Nanobody designs against a helix-hairpin-helix DNA-binding protein

The target was a helix-hairpin-helix DNA-binding motif class 1 domain-containing protein from unclassified Candidatus Rokubacteria, possibly a single domain of it.

Target sequence: MNGHARDGRHQEKAAVTDHPAININTADVKSLMTLDGVGRKVAEKIVEYREAHGPFKKPDDVRKVDGIGGGLWERNRERIVVK

Starting nanobody, numbered sequentially along the chain: QVQLVESGGGPVEAGGSLRLSCAASGRTSSLYAMAWFRQAPGKEREFLSVLFWRTGYTSIADSVKGRFTMSRDPAKITVYLQMNGLKPEDTAVYYCAATTRPGGPTIRAEERYADWGQGTQVTVSS

Backbone model:
């Protein structure tokens, strides 16, 4: 964080470690719905996708799910993990 | 319990097409997924496709991708398997299956499905 305060320099990407990460391979529908712009139907599609195709290999593979475009991915990319 | 009735099987020449139907009845309000399997003589039951009921999302096994498609009619609570380019090796009894549970064994495993139809025979002649 705090190399970040005197800034303008380069450090806009200070880690925000207090945001809960969502593991898209294990999260239930309720947890997935905490992602910005993810309602129940999109959350169900994430679960169905991983059931049909196996676990996601990379976080940005979530964009393969119908209803998740680049904008929604970008809003949530810092919270989406695979483990 | 969900009751399942398949129809549409029968003899067909190689290269031909058939559409199988599976009508669901009974306690269908909690349907999660419906699937097609087949079993050829002397072989284990093989997963072909699944449709997730709330979303309509489908997935199809690689062995039949490009030839078979799965679809539904929500008003009739019915799923279909459209089979094109049929080959003698497609000869089998085709089964419809359903689960009302979102978790459990992999969606491709027959153990995932609690309810099964009687099966319909497809015979592809050369």
């Amino acid at each position: 964080m705090n190399g970040h305060a005197r800034d303008g320099r380069h450090q806009e990407k200070a880690a925000v470690t207090d945001h809960p990460a969502i593991n898209i391979n294990t999260a239930d529908v309720k947890s997935l719905m905490t992602l910005d712009g993810v309602g129940r139907k999109v959350a169900e599609k994430i679960v169905e996708y991983r059931e049909a195709h196996g676990p996601f290999k990379k976080p940005d593979d979530v964009r393969k799910v119908d209803g998740i475009g680049g904008g929604l991915w970008e809003r949530n990319r810092e919270r989406i993990v695979v483990k | 319990q969900v009751q399942l009735v398949e129809s549409g099987g029968g003899p067909v020449e190689a290269g031909g097409s058939l559409r199988l139907s599976c009508a669901a009845s009974g306690r269908t309000s909690s349907l999660y997924a419906m699937a097609w399997f087949r079993q050829a003589p002397g072989k284990e039951r093989e997963f072909l496709s699944v449709l997730f009921w709330r979303t309509g999302y489908t997935s199809i096994a690689d062995s039949v991708k490009g030839r078979f498609t799965m679809s539904r009619d929500p008003a009739k609570i019915t799923v279909y398997l459209q089979m094109n380019g049929l080959k003698p090796e497609d000869t089998a009894v085709y089964y419809c299956a359903a689960t009302t549970r979102p978790g459990g064994p992999t969606i491709r495993a027959e153990e995932r499905y609690a309810d099964w139809g009687q099966g319909t025979q497809v015979t592809v002649s050369s």

All structures and effects described here came from computational prediction, and binding was never measured.

The first design made the swap I107->S in the nanobody's CDR3, where isoleucine grazed target E51 and A52. The swap was predicted to be neutral, and the starting sequence remained the baseline. Serine hydrogen-bonded to the backbone of target E51, including through its own backbone, but this brought no evident benefit.

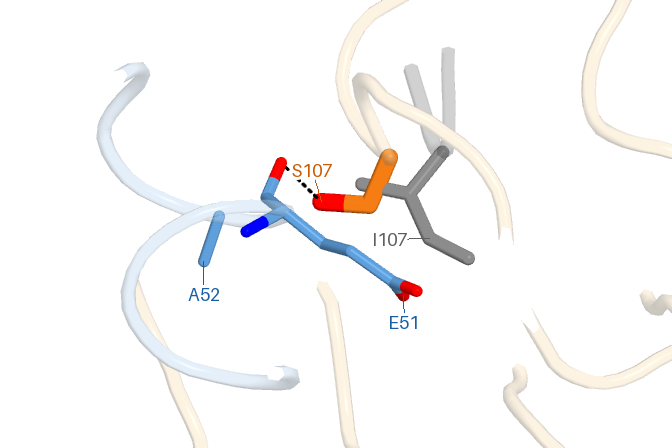
I107->S beside target E51 and A52, with the old side chain gray, the new one orange and target residues blue. Throughout, dashed lines are the polar contacts of just the one model drawn; the text goes by what most predictions agree on, which may be fewer bonds.

The next design combined S59->Y in CDR2 with G104->L and P105->W in CDR3. S59 had only brushed target A52 and H53, and the other two had no steady contact. Predicted binding was stronger, and all three entered the baseline. Y59 lay against target A52 and H53, while L104 and W105 lightly touched target E51. Binder I107 gained a backbone hydrogen bond to target E51, and binder Y57 loosened from target E48. Larger side chains may have covered more surface, though no single swap could be credited.

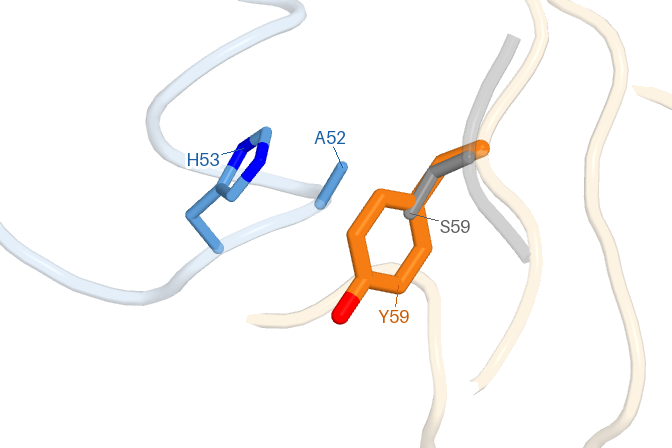
S59->Y with target A52 and H53.

Y57->R was then paired with G103->N. Y57 skimmed target E48, Y49, A52 and H53, and the backbone of G103 hydrogen-bonded to target E51. The result was a large predicted loss. The model could not place the nanobody reliably, so neither swap could be singled out.

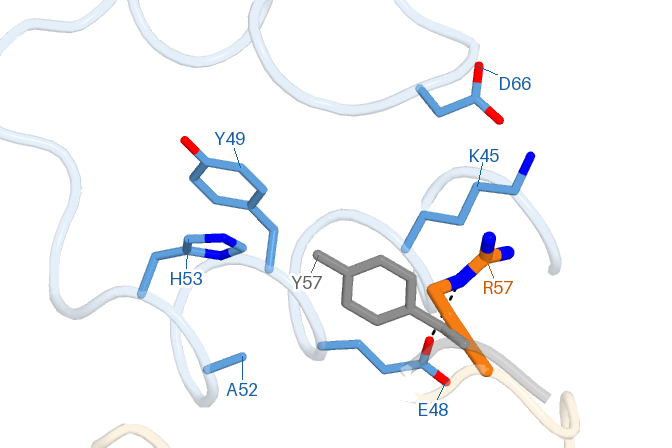
Y57->R near target K45, E48, Y49, A52 and H53.

Another design carried T55->S, Y57->L and R112->K. T55 lay against target E48 and hydrogen-bonded to it, Y57 made its light contacts nearby, and R112 formed a salt bridge with target E51. This was expected to be a weaker binder. Its placement was uncertain, although each swap trimmed a contacting side chain, which may have loosened the fit.

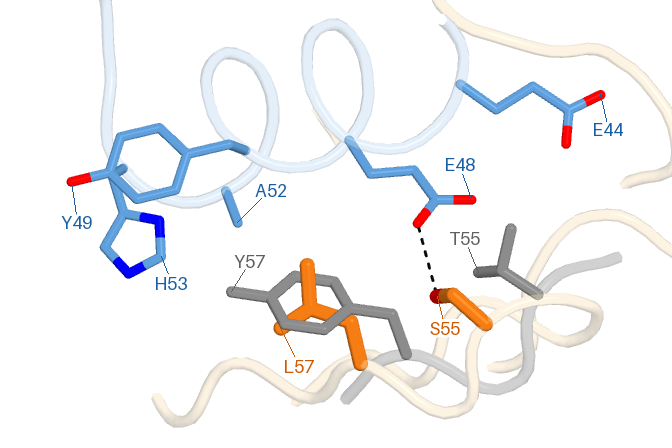
Y57->L and T55->S near target E44, E48, Y49, A52 and H53.

G103->N was tried alone, at the glycine whose backbone bonded to target E51. Predicted affinity was lower, and no dependable pose emerged. Glycine permits backbone angles that other residues find costly, so this version of the loop may have accommodated a side chain poorly.

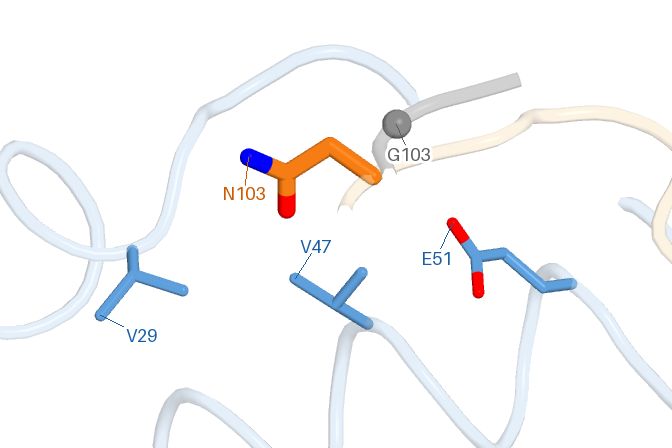
G103->N near target V29, V47 and E51.

Three CDR2 swaps followed: F52->Y, R54->K and Y57->H. F52 rested on target E48, E51 and A52, while Y57 touched the same area lightly. R54 formed a salt bridge with target E44, close to the like charge of target R40. The set was predicted to be deleterious. Without a reliable complex, the cause could not be traced.

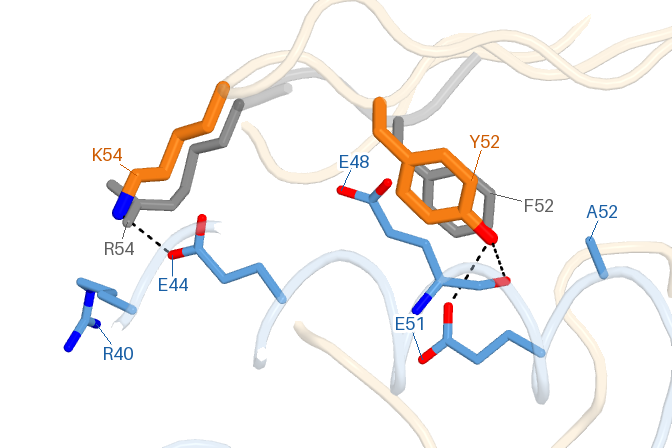
F52->Y and R54->K with target R40, E44, E48, E51 and A52.

G103->P again replaced the glycine bonded to target E51. Predicted binding was weaker, and the binding mode was unresolved. Proline restricts the backbone and lacks an amide hydrogen, either of which could have disturbed that bond.

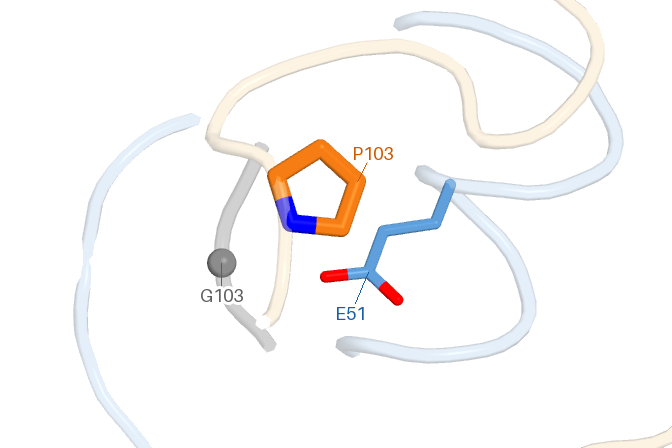
G103->P beside target E51.

Y57->R returned, this time with I107->K. Y57 had only glancing contacts, whereas I107 sat against target E51 and A52 and shared a backbone hydrogen bond with E51. The pair gave a predicted gain and joined the baseline. The nanobody shifted, and R57 formed salt bridges with target E44 and E48 while lying along target K45 and E48. K107 had no steady contact. Binder Y59 left target H53 to hydrogen-bond with target E48, binder W105 settled against target H53, and binder F52 lost target A52. Pairing arginine with the glutamates was a plausible cause, but it had fared badly alongside G103->N, and K107 may have helped through the shift.

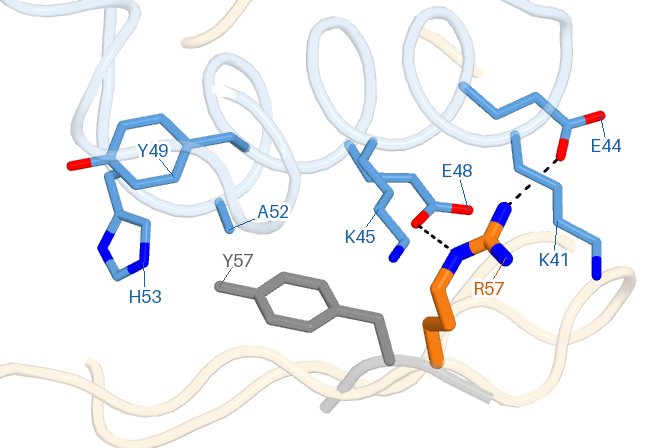
Y57->R with target E44, K45, E48 and their neighbors.

The next design made F52->Y, T55->N and G103->R. F52 contacted target E48 and E51, T55 hydrogen-bonded to target E48, and the G103 backbone to target E51. Predicted affinity was much lower. Y52 hydrogen-bonded to target E51 and N55 to target E44 and E48, but R103 lacked the backbone bond. Binder R57 lost its packing with target E48 and came near the positive target K45, and binder W105 left target H53. The added hydrogen bonds apparently did not repay these disruptions.

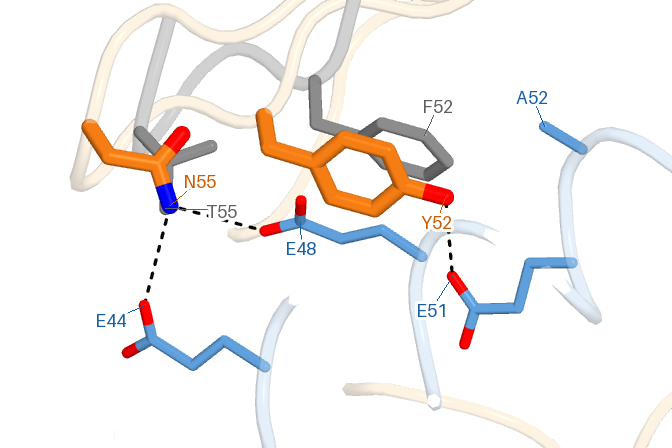
F52->Y and T55->N with target E44, E48, E51 and A52.

Y59->D replaced a tyrosine that hydrogen-bonded to target E48 and lay against target E48, Y49 and A52. The design was expected to be a far weaker binder. No trustworthy pose resulted, but losing the ring and putting a negative charge near target E48 were both likely penalties.

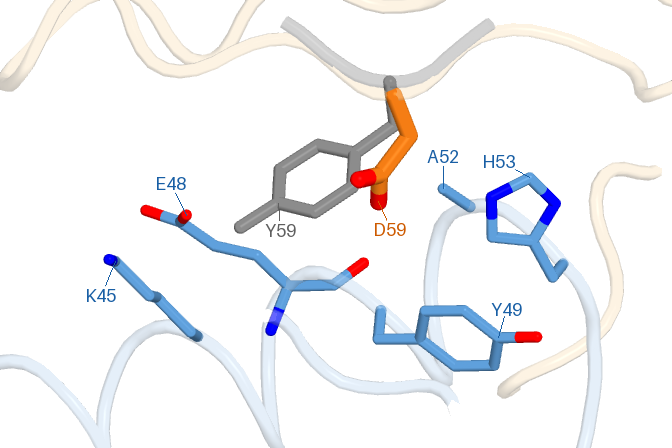
Y59->D laid onto the baseline pose, near target K45, E48, Y49, A52 and H53.

G103->S put a small polar side chain where the backbone bonded to target E51. It was predicted to be deleterious. The bond survived, but binder W105 lost contact with target H53, suggesting that position 103 influenced how the rest of the loop sat.

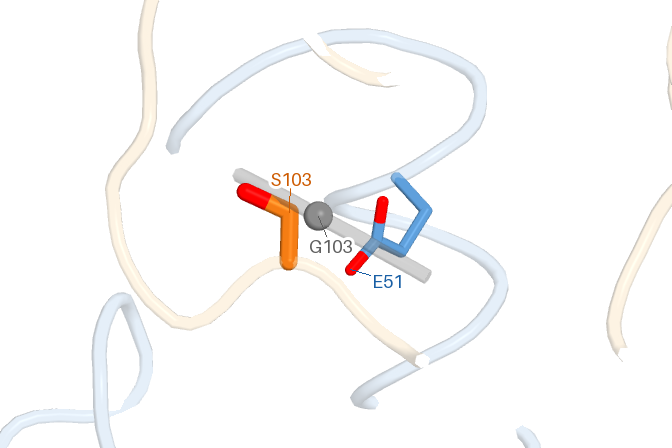
G103->S beside target E51.

Y59->R and G103->L together altered the ring over target E48, Y49 and A52 and the glycine bonded to target E51. Predicted binding was much weaker. The model found no convincing arrangement, and either swap could have been responsible.

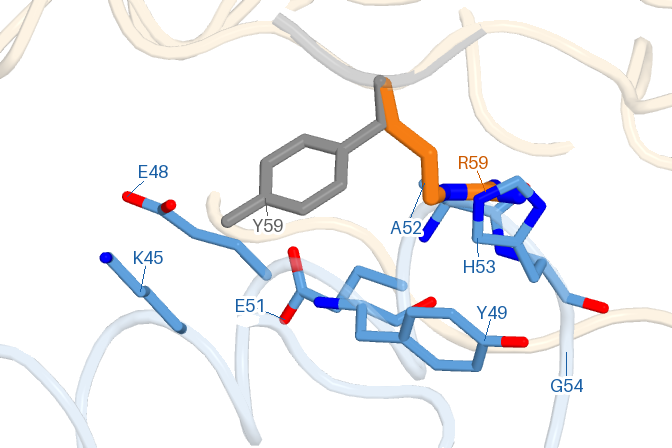
Y59->R laid onto the baseline pose, near target E48, Y49, E51, A52 and H53.

R101->T changed a CDR3 residue with no steady target contact. The swap was predicted to be beneficial and was carried forward. Threonine made no steady contact either, so the interface did not explain the result. An effect on the loop's shape was one possibility.

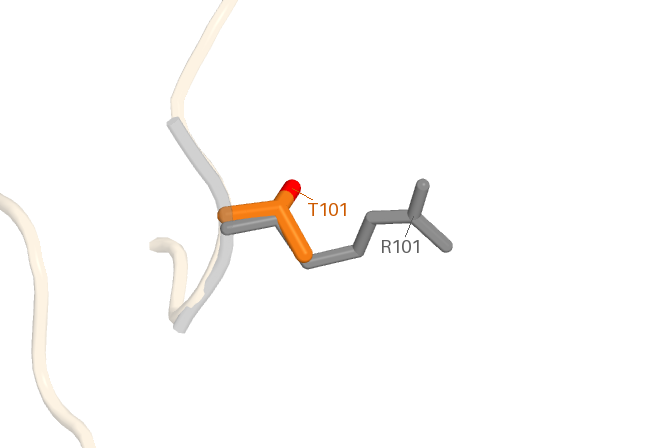
R101->T, with no target residue close enough to be drawn.

Y59->S restored the starting residue in place of the tyrosine contacting target E48, Y49 and A52. A large predicted loss followed. Serine hydrogen-bonded to target H53 but kept none of the tyrosine's contacts. Since serine is uncharged, this suggested that the ring's reach and surface mattered in themselves.

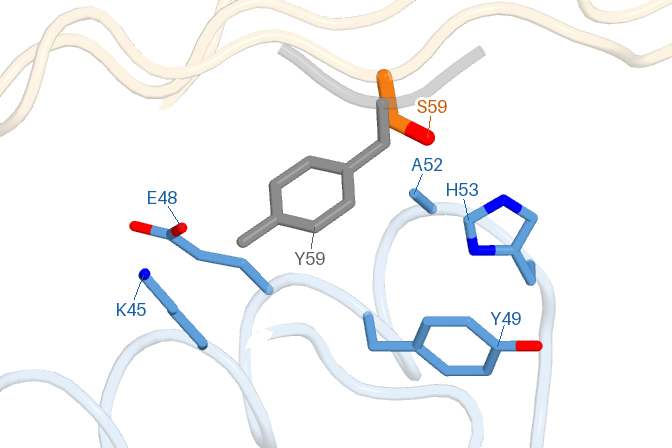
Y59->S with target E48, Y49, A52 and H53.

F52->Y was next combined with L104->I. In this baseline F52 lay against target E48, E51 and A52, and L104 grazed target E51. Predicted affinity fell sharply. Y52 hydrogen-bonded to target E51 and the backbone of E48 but left A52, and I104 had no steady contact. Binder R112 gained a bond to the target E51 backbone, while binder V50 and R57 lost their packing with target A52 and E48, respectively. The extra hydroxyl may have displaced a close fit, though it was never tested alone.

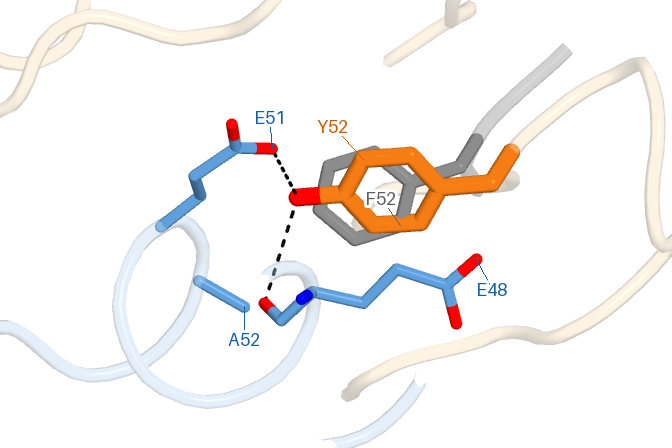
F52->Y with target E48, E51 and A52.

R57->F and Y59->D replaced the arginine bridging target E44 and E48 and the tyrosine bonded to target E48. The pair was predicted to be strongly deleterious, and no credible complex was obtained. Removing a positive charge and adding a negative one probably suited these glutamates poorly, although Y59->D alone had already produced a large predicted loss.

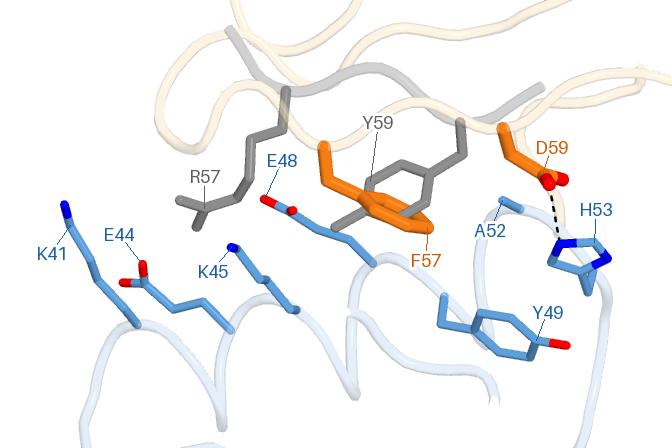
R57->F and Y59->D near target E44, K45, E48, Y49 and A52.

G103->N was revisited in the baseline that now held R57, T101 and K107, with glycine still bonded through its backbone to target E51. This time predicted binding was stronger, and the swap was kept. N103 retained the bond, binder L104 added its own backbone bond to target E51, and binder W105 bonded to the backbone of target R50. Asparagine tolerates some glycine-like backbone angles and may have settled the loop. Given the earlier predicted loss, its benefit apparently depended on the intervening swaps.

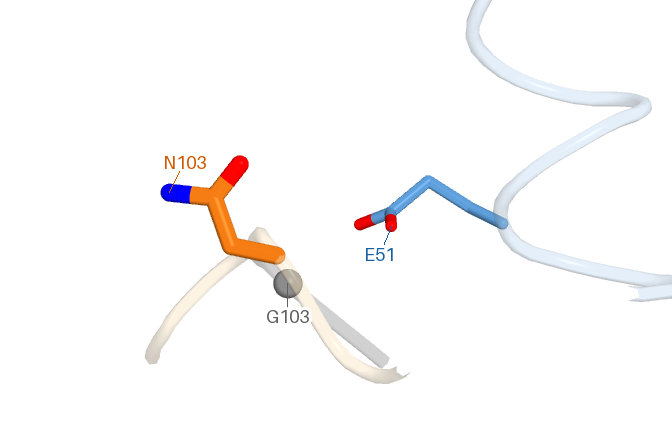
G103->N beside target E51.

Y32->K in CDR1 was paired with Y59->H. Y32 lay against target E51 and hydrogen-bonded to it, while Y59 did the same with target E48 and also touched Y49 and A52. This was expected to be a much weaker binder. H59 preserved the tyrosine's contacts, but K32 had no steady contact. Binder N103 and W105 lost their hydrogen bonds to target R50 and E51, although binder F47 and R112 gained contacts. This pointed to Y32 supporting the network around target E51, without isolating it.

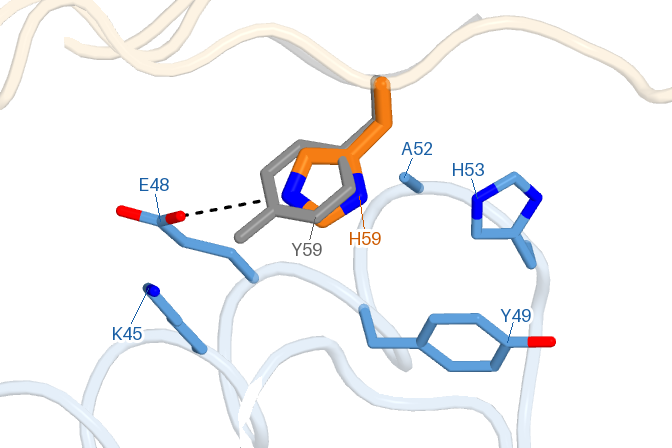
Y59->H with target E48, Y49, A52 and H53.

V50->Q changed a CDR2 valine that rested against target A52. Predicted affinity was far lower, and the nanobody could not be positioned with confidence. A longer, polar side chain probably fitted badly against the alanine's methyl group.

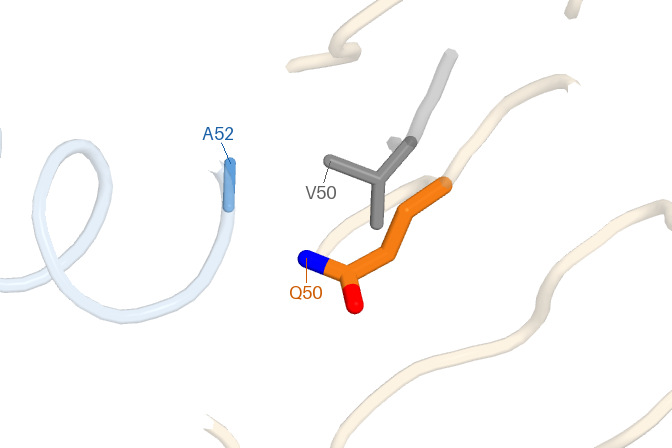
V50->Q beside target A52.

The best design overall carried Y57->R, S59->Y, R101->T, G103->N, G104->L, P105->W and I107->K. Its predicted binding was far stronger than that of the start, and its interface was modelled with confidence.

Best sequence: QVQLVESGGGPVEAGGSLRLSCAASGRTSSLYAMAWFRQAPGKEREFLSVLFWRTGRTYIADSVKGRFTMSRDPAKITVYLQMNGLKPEDTAVYYCAATTTPNLWTKRAEERYADWGQGTQVTVSS

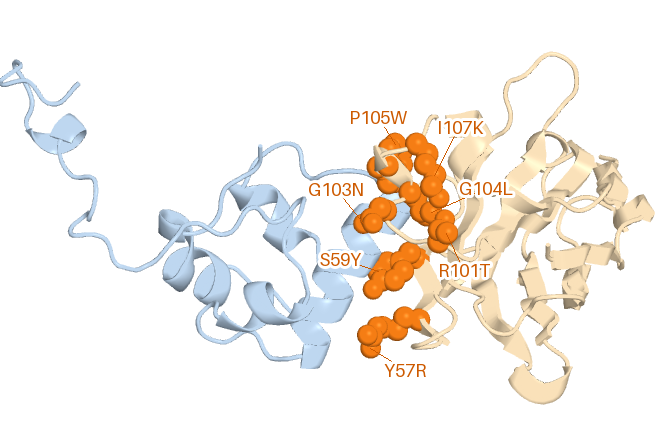
The final complex, with the target pale blue, the binder pale orange and side chains that differ from the start as orange spheres.

The predictions favored a binder that followed the target helix from E44 to H53. Target E44 and E48 suited positive and hydrogen-bonding partners, supplied by binder R54, R57, T55 and Y59. The surface around target A52 suited nonpolar and aromatic side chains: valine at binder position 50, phenylalanine at 52 and tyrosine at 59. Target E51 was held by binder Y32 and the backbones of N103 and L104, while the broad ring of W105 covered target H53, G54 and P55. Asparagine at 103 was favored only in the later background, which included T101.

The predictions disfavored small or acidic residues at binder position 59, glutamine at 50, and proline or serine at 103. Every design containing Y52 also gave a predicted loss, though always alongside other swaps. Extra hydrogen bonds were generally not favored when they came at the expense of existing packing.